Side-chain replacements in an antibody Fv designed against a Planctomycetota DUF4258 domain-containing protein

Target sequence: MIDATIIWDLEDDPEGNVQHLAEHGITVEEAEEVLRDPRSRTGRSRRTGRPQVFGSTSTGKFITVIWEEVLDDPRTIYPVTAYEVPPPQGRKR

Starting Fv sequence: VH: QVQLVQSGAEVKKPGASVKVSCKGSGYTLRFDEFHWVRQAPGQRLEWIGEIAVNNGKTRYNQKFKGRVTLTVDISASTAYMELSSLRSEDTAVYYCARFSERSPGKMIWGQGTLVTVSS VL: DVVMTQSPLSLPVTPGEPASISCRSSQSLVDGNGLSFLNWYLQKPGQSPQLLIYGASNRASGVPDRFSGSGSGTDFTLKISRVEAEDVGVYYCMQLLEVPLTFGQGTKVEIK

A model of the two together, with the target as the first chain:
């Protein structure tokens, strides 16, 4: 579970994270669901080193969310991107 | 139409330095990395290094470490590559390219800058 | 360093016929997100490399649907379903998962 304030840009901001996630078919609600779920797996983006989380949404997707840390206190994060990824083998067929 | 515009061709003598610029479009660059690649005549493409826009962190091909410096000017949306102690073997077309975490895998290139090193 | 090997290195083609180019990496190019970090570029004579395919199989904007990419892991293929005269040039695969970024040797496609 990511215990932080989450920054979302305005929904009509064409360069904001809300519209960017929407281009990938991911809603704010789906991203927050995965970020807040204690079962979600955390890691680091291999390419960039940014923190990421993997998890299932209640809408039937398996996604990753990649974010930046903005502030330490209170912990504040900015979701950079999210997208669907293959679910773990042997657990979600 | 190219989204990255590079500075013009340069002619340099051995031992000099060159600084090539690469101007990005007017979009948000803070999640981007700029990469530099060169192609000597008749040779393979060769990656030189990268710089992350948001924090200026660099990674260099070890072949060029010590001679190359990458910088970015966020306010100008411009990345720079400086290569020092030039030799004739550095004659090549130098390309910048942009990677964004928001479009993973997608990398587009500038038009290239010919640098000629001759005595 | 990840070694990228293309074959063939030279590919004479007849317009209207299919063509296929292979690219092999010395390591898997799939990251922890399940994405393949393999791109294909075409460098036409006198031009900079232009992105054709990213993520192994996604066509870049403006790229005709006769171009397709496939593969995963270490073995990748670029196919042109019907070669046209404008398709001549050198094709490169590139991996962008590991530093240093590395390229295949190039495949020169020519009209025969």
């Amino acid at each position: 579970m990511i215990d932080a304030t989450i920054i979302w840009d305005l929904e009509d901001d064409p360069e904001g994270n809300v519209q960017h996630l929407a281009e990938h078919g991911i809603t704010v609600e789906e991203a927050e669901e995965v970020l807040r779920d204690p079962r979600s797996r955390t890691g680091r983006s291999r390419r960039t080193g940014r923190p990421q989380v993997f998890g299932s949404t209640s809408t039937g997707k398996f996604i990753t969310v990649i974010w930046e840390e903005v502030l330490d206190d209170p912990r504040t994060i900015y979701p950079v991107t999210a997208y669907e990824v293959p679910p773990p083998q042997g657990r979600k067929r | 139409q190219v989204q990255l515009v590079q500075s013009g061709a340069e002619v340099k003598k051995p031992g000099a330095s060159v600084k090539v610029s690469c101007k990005g479009s007017g979009y948000t660059l803070r999640f981007d990395e700029f990469h530099w690649v060169r192609q000597a005549p008749g040779q393979r493409l060769e990656w030189i290094g990268e710089i992350a826009v948001n924090n200026g962190k660099t990674r260099y091909n070890q072949k060029f470490k010590g001679r190359v410096t990458l910088t970015v000017d966020i306010s100008a949306s411009t990345a720079y590559m400086e290569l020092s102690s030039l030799r004739s073997e550095d004659t090549a077309v130098y390309y910048c390219a942009r990677f964004s975490e928001r479009s993973p895998g997608k990398m587009i290139w500038g038009q290239g800058t010919l640098v000629t090193v001759s005595s | 360093d990840v070694v990228m090997t293309q074959s063939p290195l030279s590919l004479p083609v007849t317009p209207g016929e299919p063509a296929s180019i292979s690219c092999r990496s010395s390591q898997s190019l799939v990251d922890g997100n399940g994405l393949s970090f393999l791109n294909w570029y075409l460098q036409k004579p006198g031009q900079s490399p232009q992105l054709l395919i990213y993520g192994a199989s996604n066509r870049a904007s403006g790229v005709p649907d006769r171009f397709s990419g496939s593969g995963s892991g270490t073995d990748f293929t670029l196919k042109i379903s019907r070669v046209e005269a404008e398709d001549v040039g050198v094709y490169y695969c590139m991996q962008l998962l590991e530093v240093p970024l590395t390229f295949g040797q190039g495949t020169k496609v020519e009209i025969k």

The site on the DUF4258 protein comprised a strand surface bearing F54, I66, Y78, V80 and Y83, an arginine-rich stretch containing R46, R47 and R50, and a flank formed by E15 and H20. In the starting design, CDR-H3 lay across the strands, heavy-chain E33 and E50 formed salt bridges with target R47, and the light chain met target R46, R47, F54 and Y83. Residues are numbered sequentially along each chain. All structures and binding effects described here, however plausible, were predicted rather than measured.

In trial 1, once heavy-chain N54H + light-chain N33S was introduced, the Fv was predicted to grip the target about as tightly as the parent, meaning the best design so far. The histidine gave up a hydrogen bond to target E68 and only grazed R50, while the serine preserved the packing on target F54. The bond to E68 thus seemed dispensable or readily offset. The starting design remained the parent.

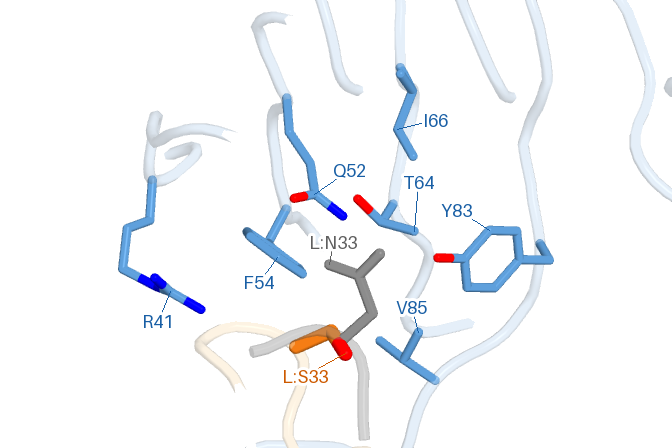
Light-chain N33S near target R41, F54 and Y83, with the old side chain gray, the new one orange and target residues blue. Here and below, any dashes link polar atoms that lie close in one sampled model; the description keeps to bonds found in a majority of the models.

Trial 2 made the replacements heavy-chain R102Y + light-chain L96Q, and the predicted outcome was a large decline in binding. In the parent, heavy-chain R102 lay against target H20 and V80 and hydrogen-bonded to Y78 and the backbones of E15 and V80. Light-chain L96 bonded to target R47 through its backbone. The variant could not be placed reliably. Tyrosine probably could not reproduce arginine's spread of hydrogen-bond donors, although the glutamine may also have contributed.

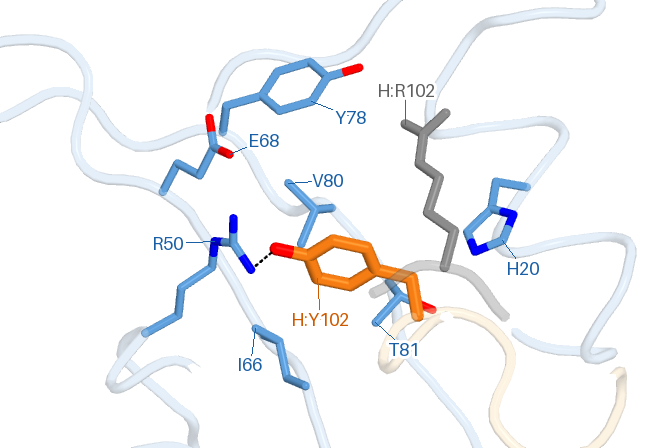
Heavy-chain R102Y near target H20, Y78 and V80.

For the trial 3 variant, heavy-chain R102G + light-chain G32R, the computed affinity declined. Glycine lost the hydrogen bonds and packing of heavy-chain R102, leaving a faint contact with target T81. Light-chain G32 had grazed target R41, whereas the arginine found no stable partner. Both the vacated site and the added positive charge near a basic surface were plausible causes.

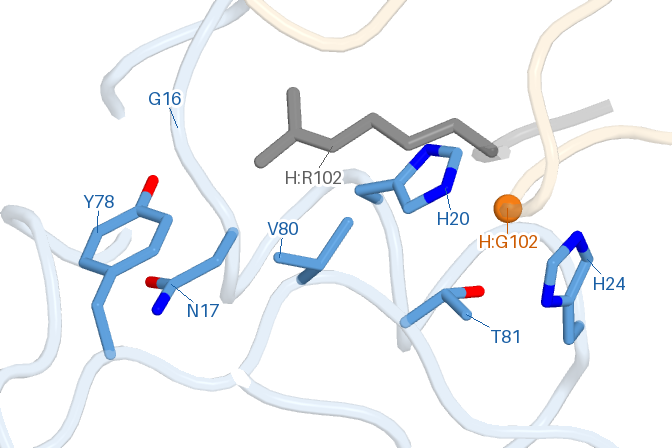
Heavy-chain R102G near target H20, V80 and T81.

With light-chain D31G + E98F in place in trial 4, the modelled Fv appeared to match the parent, which was retained. Glycine dropped a marginal contact with target R46, and phenylalanine merely brushed that arginine where glutamate had formed a salt bridge. This suggested that the bridge contributed little, as is common for ion pairs exposed to water.

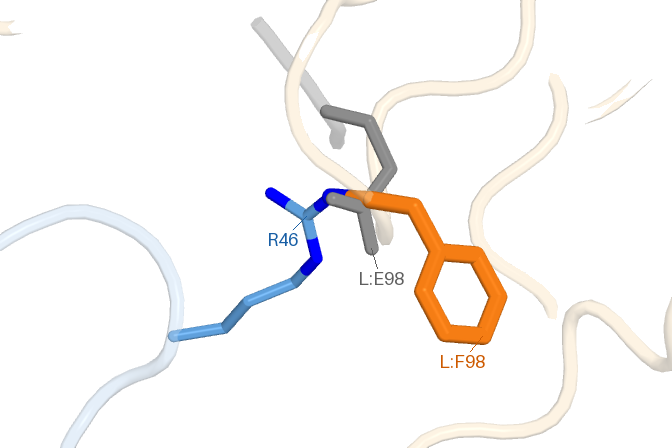
Light-chain E98F beside target R46.

Once heavy-chain S103D was made in trial 5, the Fv was expected to hold the target more tightly than the parent did. Serine had made no lasting contact, but aspartate hydrogen-bonded to target H24, whose imidazole can donate to a carboxylate. Bonds also appeared between the heavy-chain R102 backbone and target T81, and between light-chain N33 and target R41. These gains apparently outweighed contacts lost by heavy-chain N54 and R59 and light-chain L35. The variant became the parent.

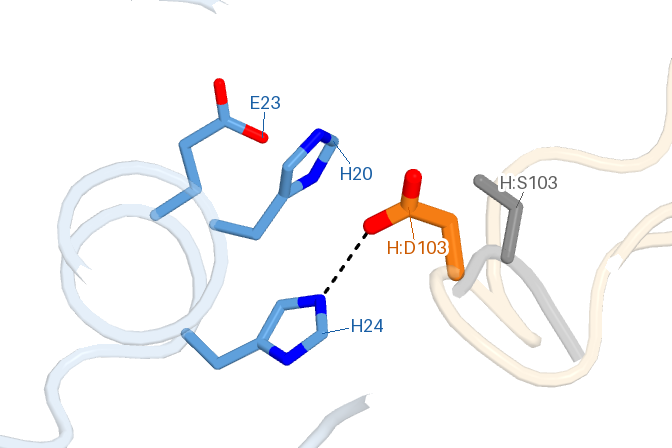
Heavy-chain S103D near target H20, E23 and H24.

Trial 6 introduced heavy-chain A52K, and the result was a decline in predicted binding. Alanine had no persistent contact, whereas lysine rested against target T48. The added packing probably failed to repay the cost of placing a long, positive side chain near target R47 and R50.

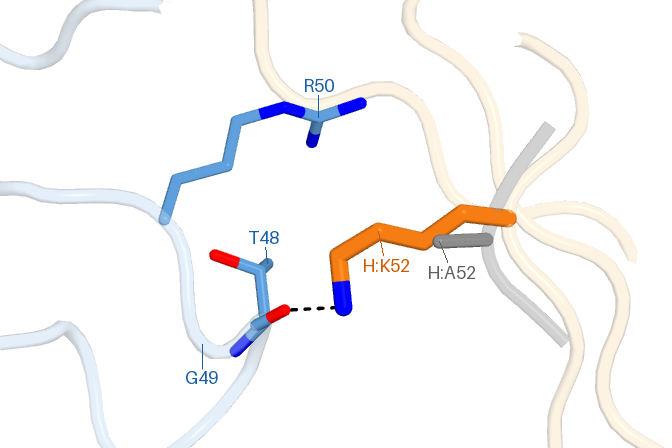
Heavy-chain A52K near target T48, G49 and R50, with the parent laid onto the new pose.

For heavy-chain R102M + light-chain G34L, in trial 7, the modelled affinity fell. Methionine packed against target R50, I66, V80 and T81 and kept the backbone bond to T81, but lost arginine's bonds to E15, Y78 and V80. The leucine added a contact with target P88, while heavy-chain R30 lost a salt bridge to target E68. Nonpolar packing seemed an inadequate substitute for the polar network, although neither replacement was tested alone.

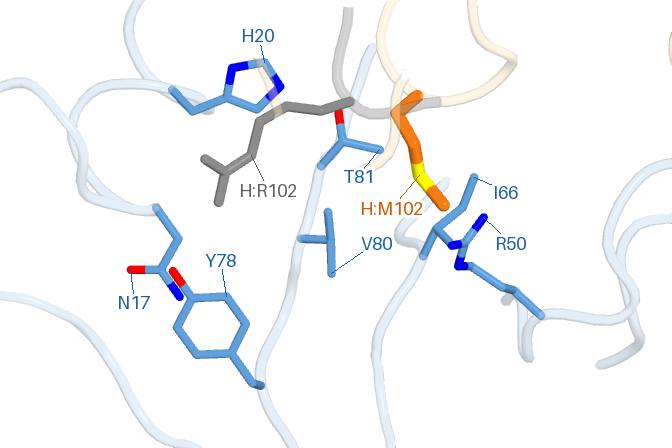
Heavy-chain R102M near target R50, I66, V80 and T81.

With heavy-chain E50Y + R102N + K106R in trial 8, the Fv was predicted to fall far short of the parent. The replacements removed the acid paired with target R47, shortened the side chain reaching target Y78 and V80, and exchanged the lysine paired with target E23. No dependable pose emerged, so the loss could not be apportioned among them.

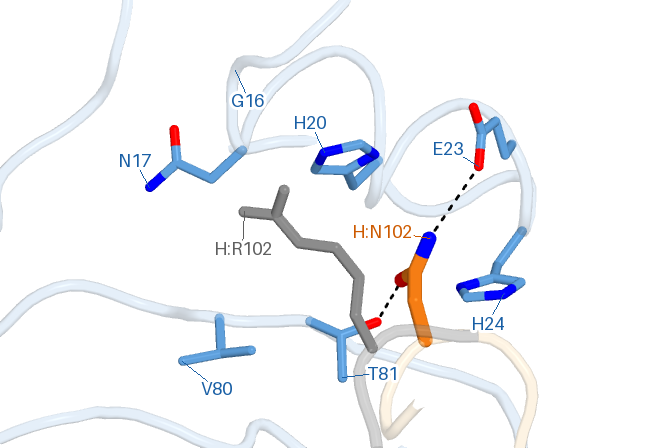
Heavy-chain R102N near target H20, H24, V80 and T81.

Once heavy-chain E101P + K106Q was made in trial 9, the predicted grip was far looser than the parent's. The glutamate had hydrogen-bonded to target S45 and T48, paired with R50 and lain against I66, while the lysine had paired with target E23. The new complex was too uncertain to interpret, but both charges were gone, and proline may also have distorted CDR-H3.

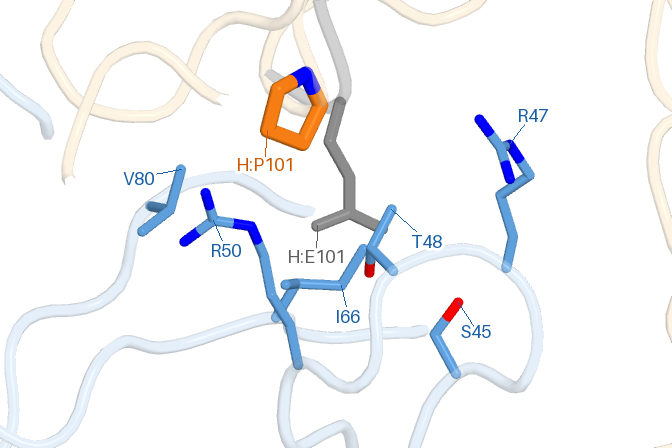
Heavy-chain E101P near target S45, T48 and R50.

Trial 10 combined heavy-chain D103S + light-chain L35I + light-chain L97I, and the computed outcome was weaker binding. Serine forfeited the bond to target H24. Light-chain I35 scarcely reached target V85, where leucine had covered both F54 and V85, whereas light-chain I97 stayed against target R46 and added a backbone bond. Reversing trial 5 probably explained at least part of the decline.

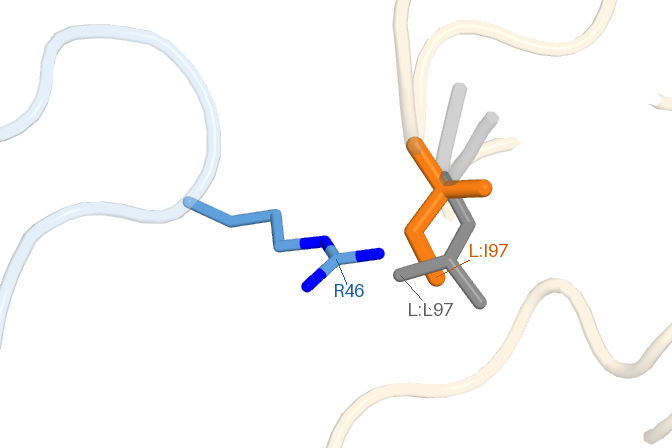
Light-chain L97I beside target R46.

For the trial 11 variant, heavy-chain E101I + K106Q, the predicted affinity declined. Isoleucine lay against target R50 and V80 but could supply neither glutamate's hydrogen bonds nor its salt bridge, and glutamine lost the pairing with target E23. Because trial 9 shared the glutamine, isoleucine appeared better tolerated than proline, although the cost of removing each charge remained unresolved.

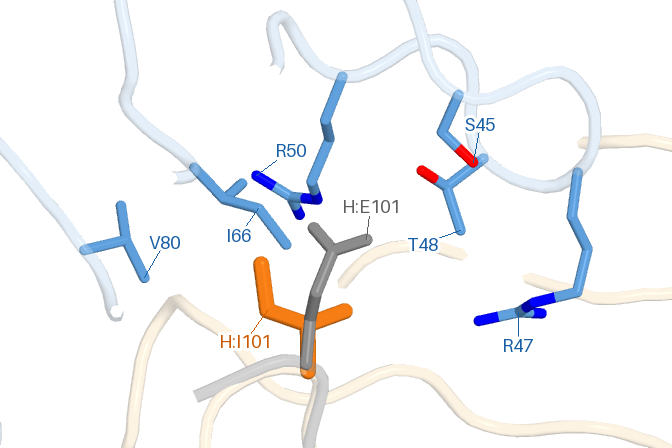
Heavy-chain E101I near target S45, T48, R50 and V80.

With light-chain L96Y + E98D in place in trial 12, the modelled Fv appeared to outbind the parent. Leucine had no longer been in steady contact, and tyrosine restored the backbone hydrogen bond to target R47. The shorter aspartate kept the salt bridge with target R46. The pair may have seated CDR-L3 better against these arginines, and both replacements were carried forward.

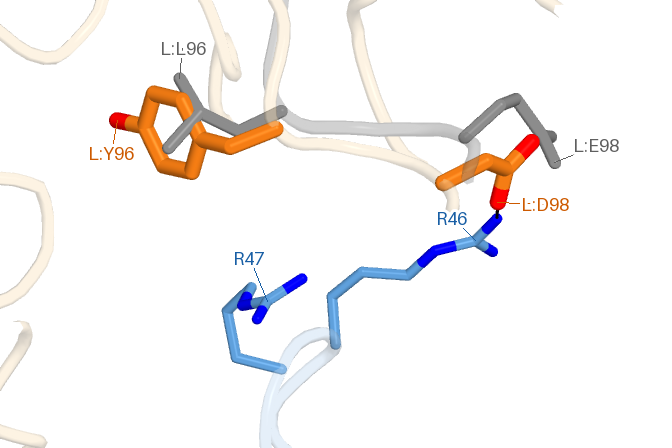
Light-chain L96Y + E98D beside target R46 and R47.

Once heavy-chain N54H + heavy-chain F99L + light-chain G32N was introduced in trial 13, the Fv was predicted to bind more tightly than the parent. The histidine and the new asparagine only grazed target R50 and R41, respectively, as their predecessors had, and leucine gained a slight contact with target R47. These contacts did not explain the gain, although a new bond from the heavy-chain R102 backbone to target H24 suggested an indirect adjustment. All three replacements were kept.

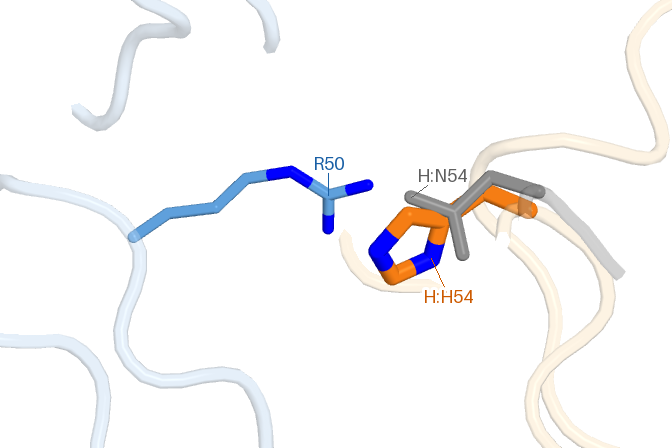
Heavy-chain N54H beside target R50.

Trial 14 made the replacements heavy-chain T28I + light-chain V30L + light-chain N33S, and predicted binding declined. Heavy-chain position 28 remained without a stable contact, and the leucine just reached target R46. Serine lay against target F54 and V85 but lost asparagine's hydrogen bonds to R41 and the R44 backbone. Those bonds were absent from the starting design, which may explain why serine was tolerated in trial 1. Heavy-chain E50 also lost its salt bridge to target R47, which paired with heavy-chain E101 instead.

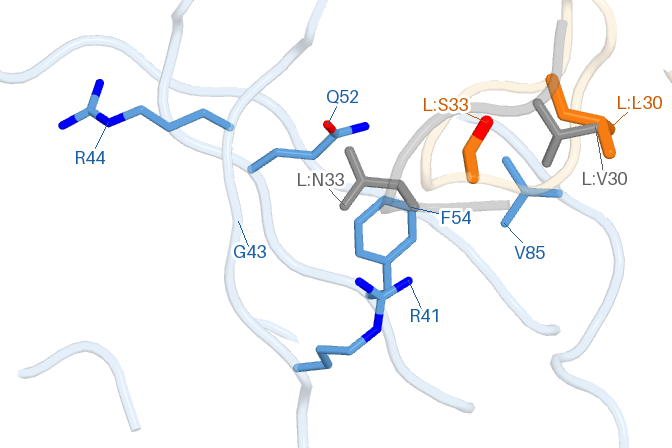
Light-chain V30L + N33S near target R41, R44, F54 and V85.

For heavy-chain A52K + light-chain L35I, in trial 15, the computed affinity dropped. Unlike alanine, lysine hydrogen-bonded to the backbone of target R47, but it brought like charges together. Isoleucine retained target V85 and lost F54, perhaps because it branches closer to the backbone than leucine. As the lysine had been unfavorable alone in trial 6, the isoleucine's share was uncertain.

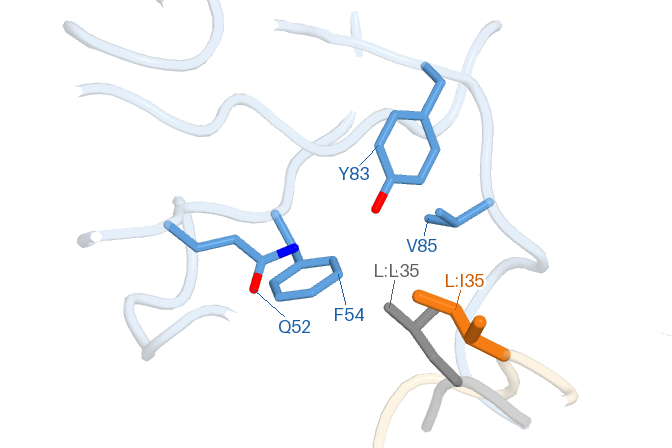
Light-chain L35I near target F54, Y83 and V85.

The best design overall came from trial 13 and was predicted to bind far better than the starting Fv. It carried heavy-chain N54H + F99L + S103D and light-chain G32N + L96Y + E98D, and its interface was modelled with confidence.

Final Fv sequence: VH: QVQLVQSGAEVKKPGASVKVSCKGSGYTLRFDEFHWVRQAPGQRLEWIGEIAVHNGKTRYNQKFKGRVTLTVDISASTAYMELSSLRSEDTAVYYCARLSERDPGKMIWGQGTLVTVSS VL: DVVMTQSPLSLPVTPGEPASISCRSSQSLVDNNGLSFLNWYLQKPGQSPQLLIYGASNRASGVPDRFSGSGSGTDFTLKISRVEAEDVGVYYCMQYLDVPLTFGQGTKVEIK

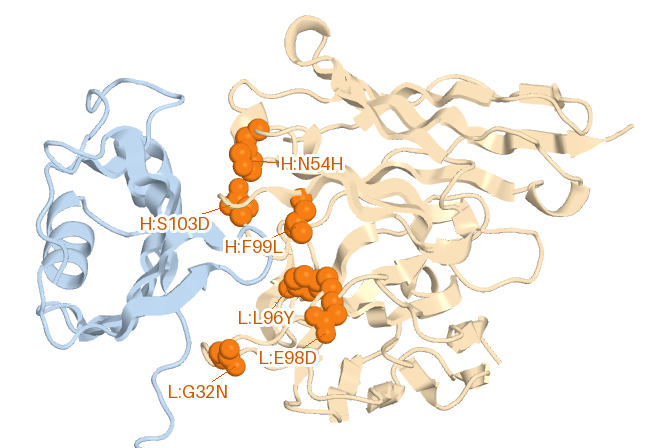
The final complex, with the target pale blue, the Fv pale orange and side chains differing from the start as orange spheres.

Taken together, the predictions favored an interface centered on heavy-chain positions 101 to 103: a glutamate for target S45, T48 and R50, an arginine that both packed and donated hydrogen bonds around target H20, Y78 and V80, and an aspartate for target H24. Of these, only the aspartate was tested in isolation. Around target R46 and R47, the favored design kept acids at heavy-chain 33 and 50 and combined light-chain Y96 with D98, although the latter position's salt bridge had seemed dispensable earlier. It also retained a hydrogen-bonding asparagine at light-chain 33 for target R41 and R44, and a leucine at light-chain 35 for target F54 and V85. The predictions disfavored lysine at heavy-chain 52 beside the target's arginines, as well as variants that traded the charged side chains of CDR-H3 for neutral ones, even where new packing formed.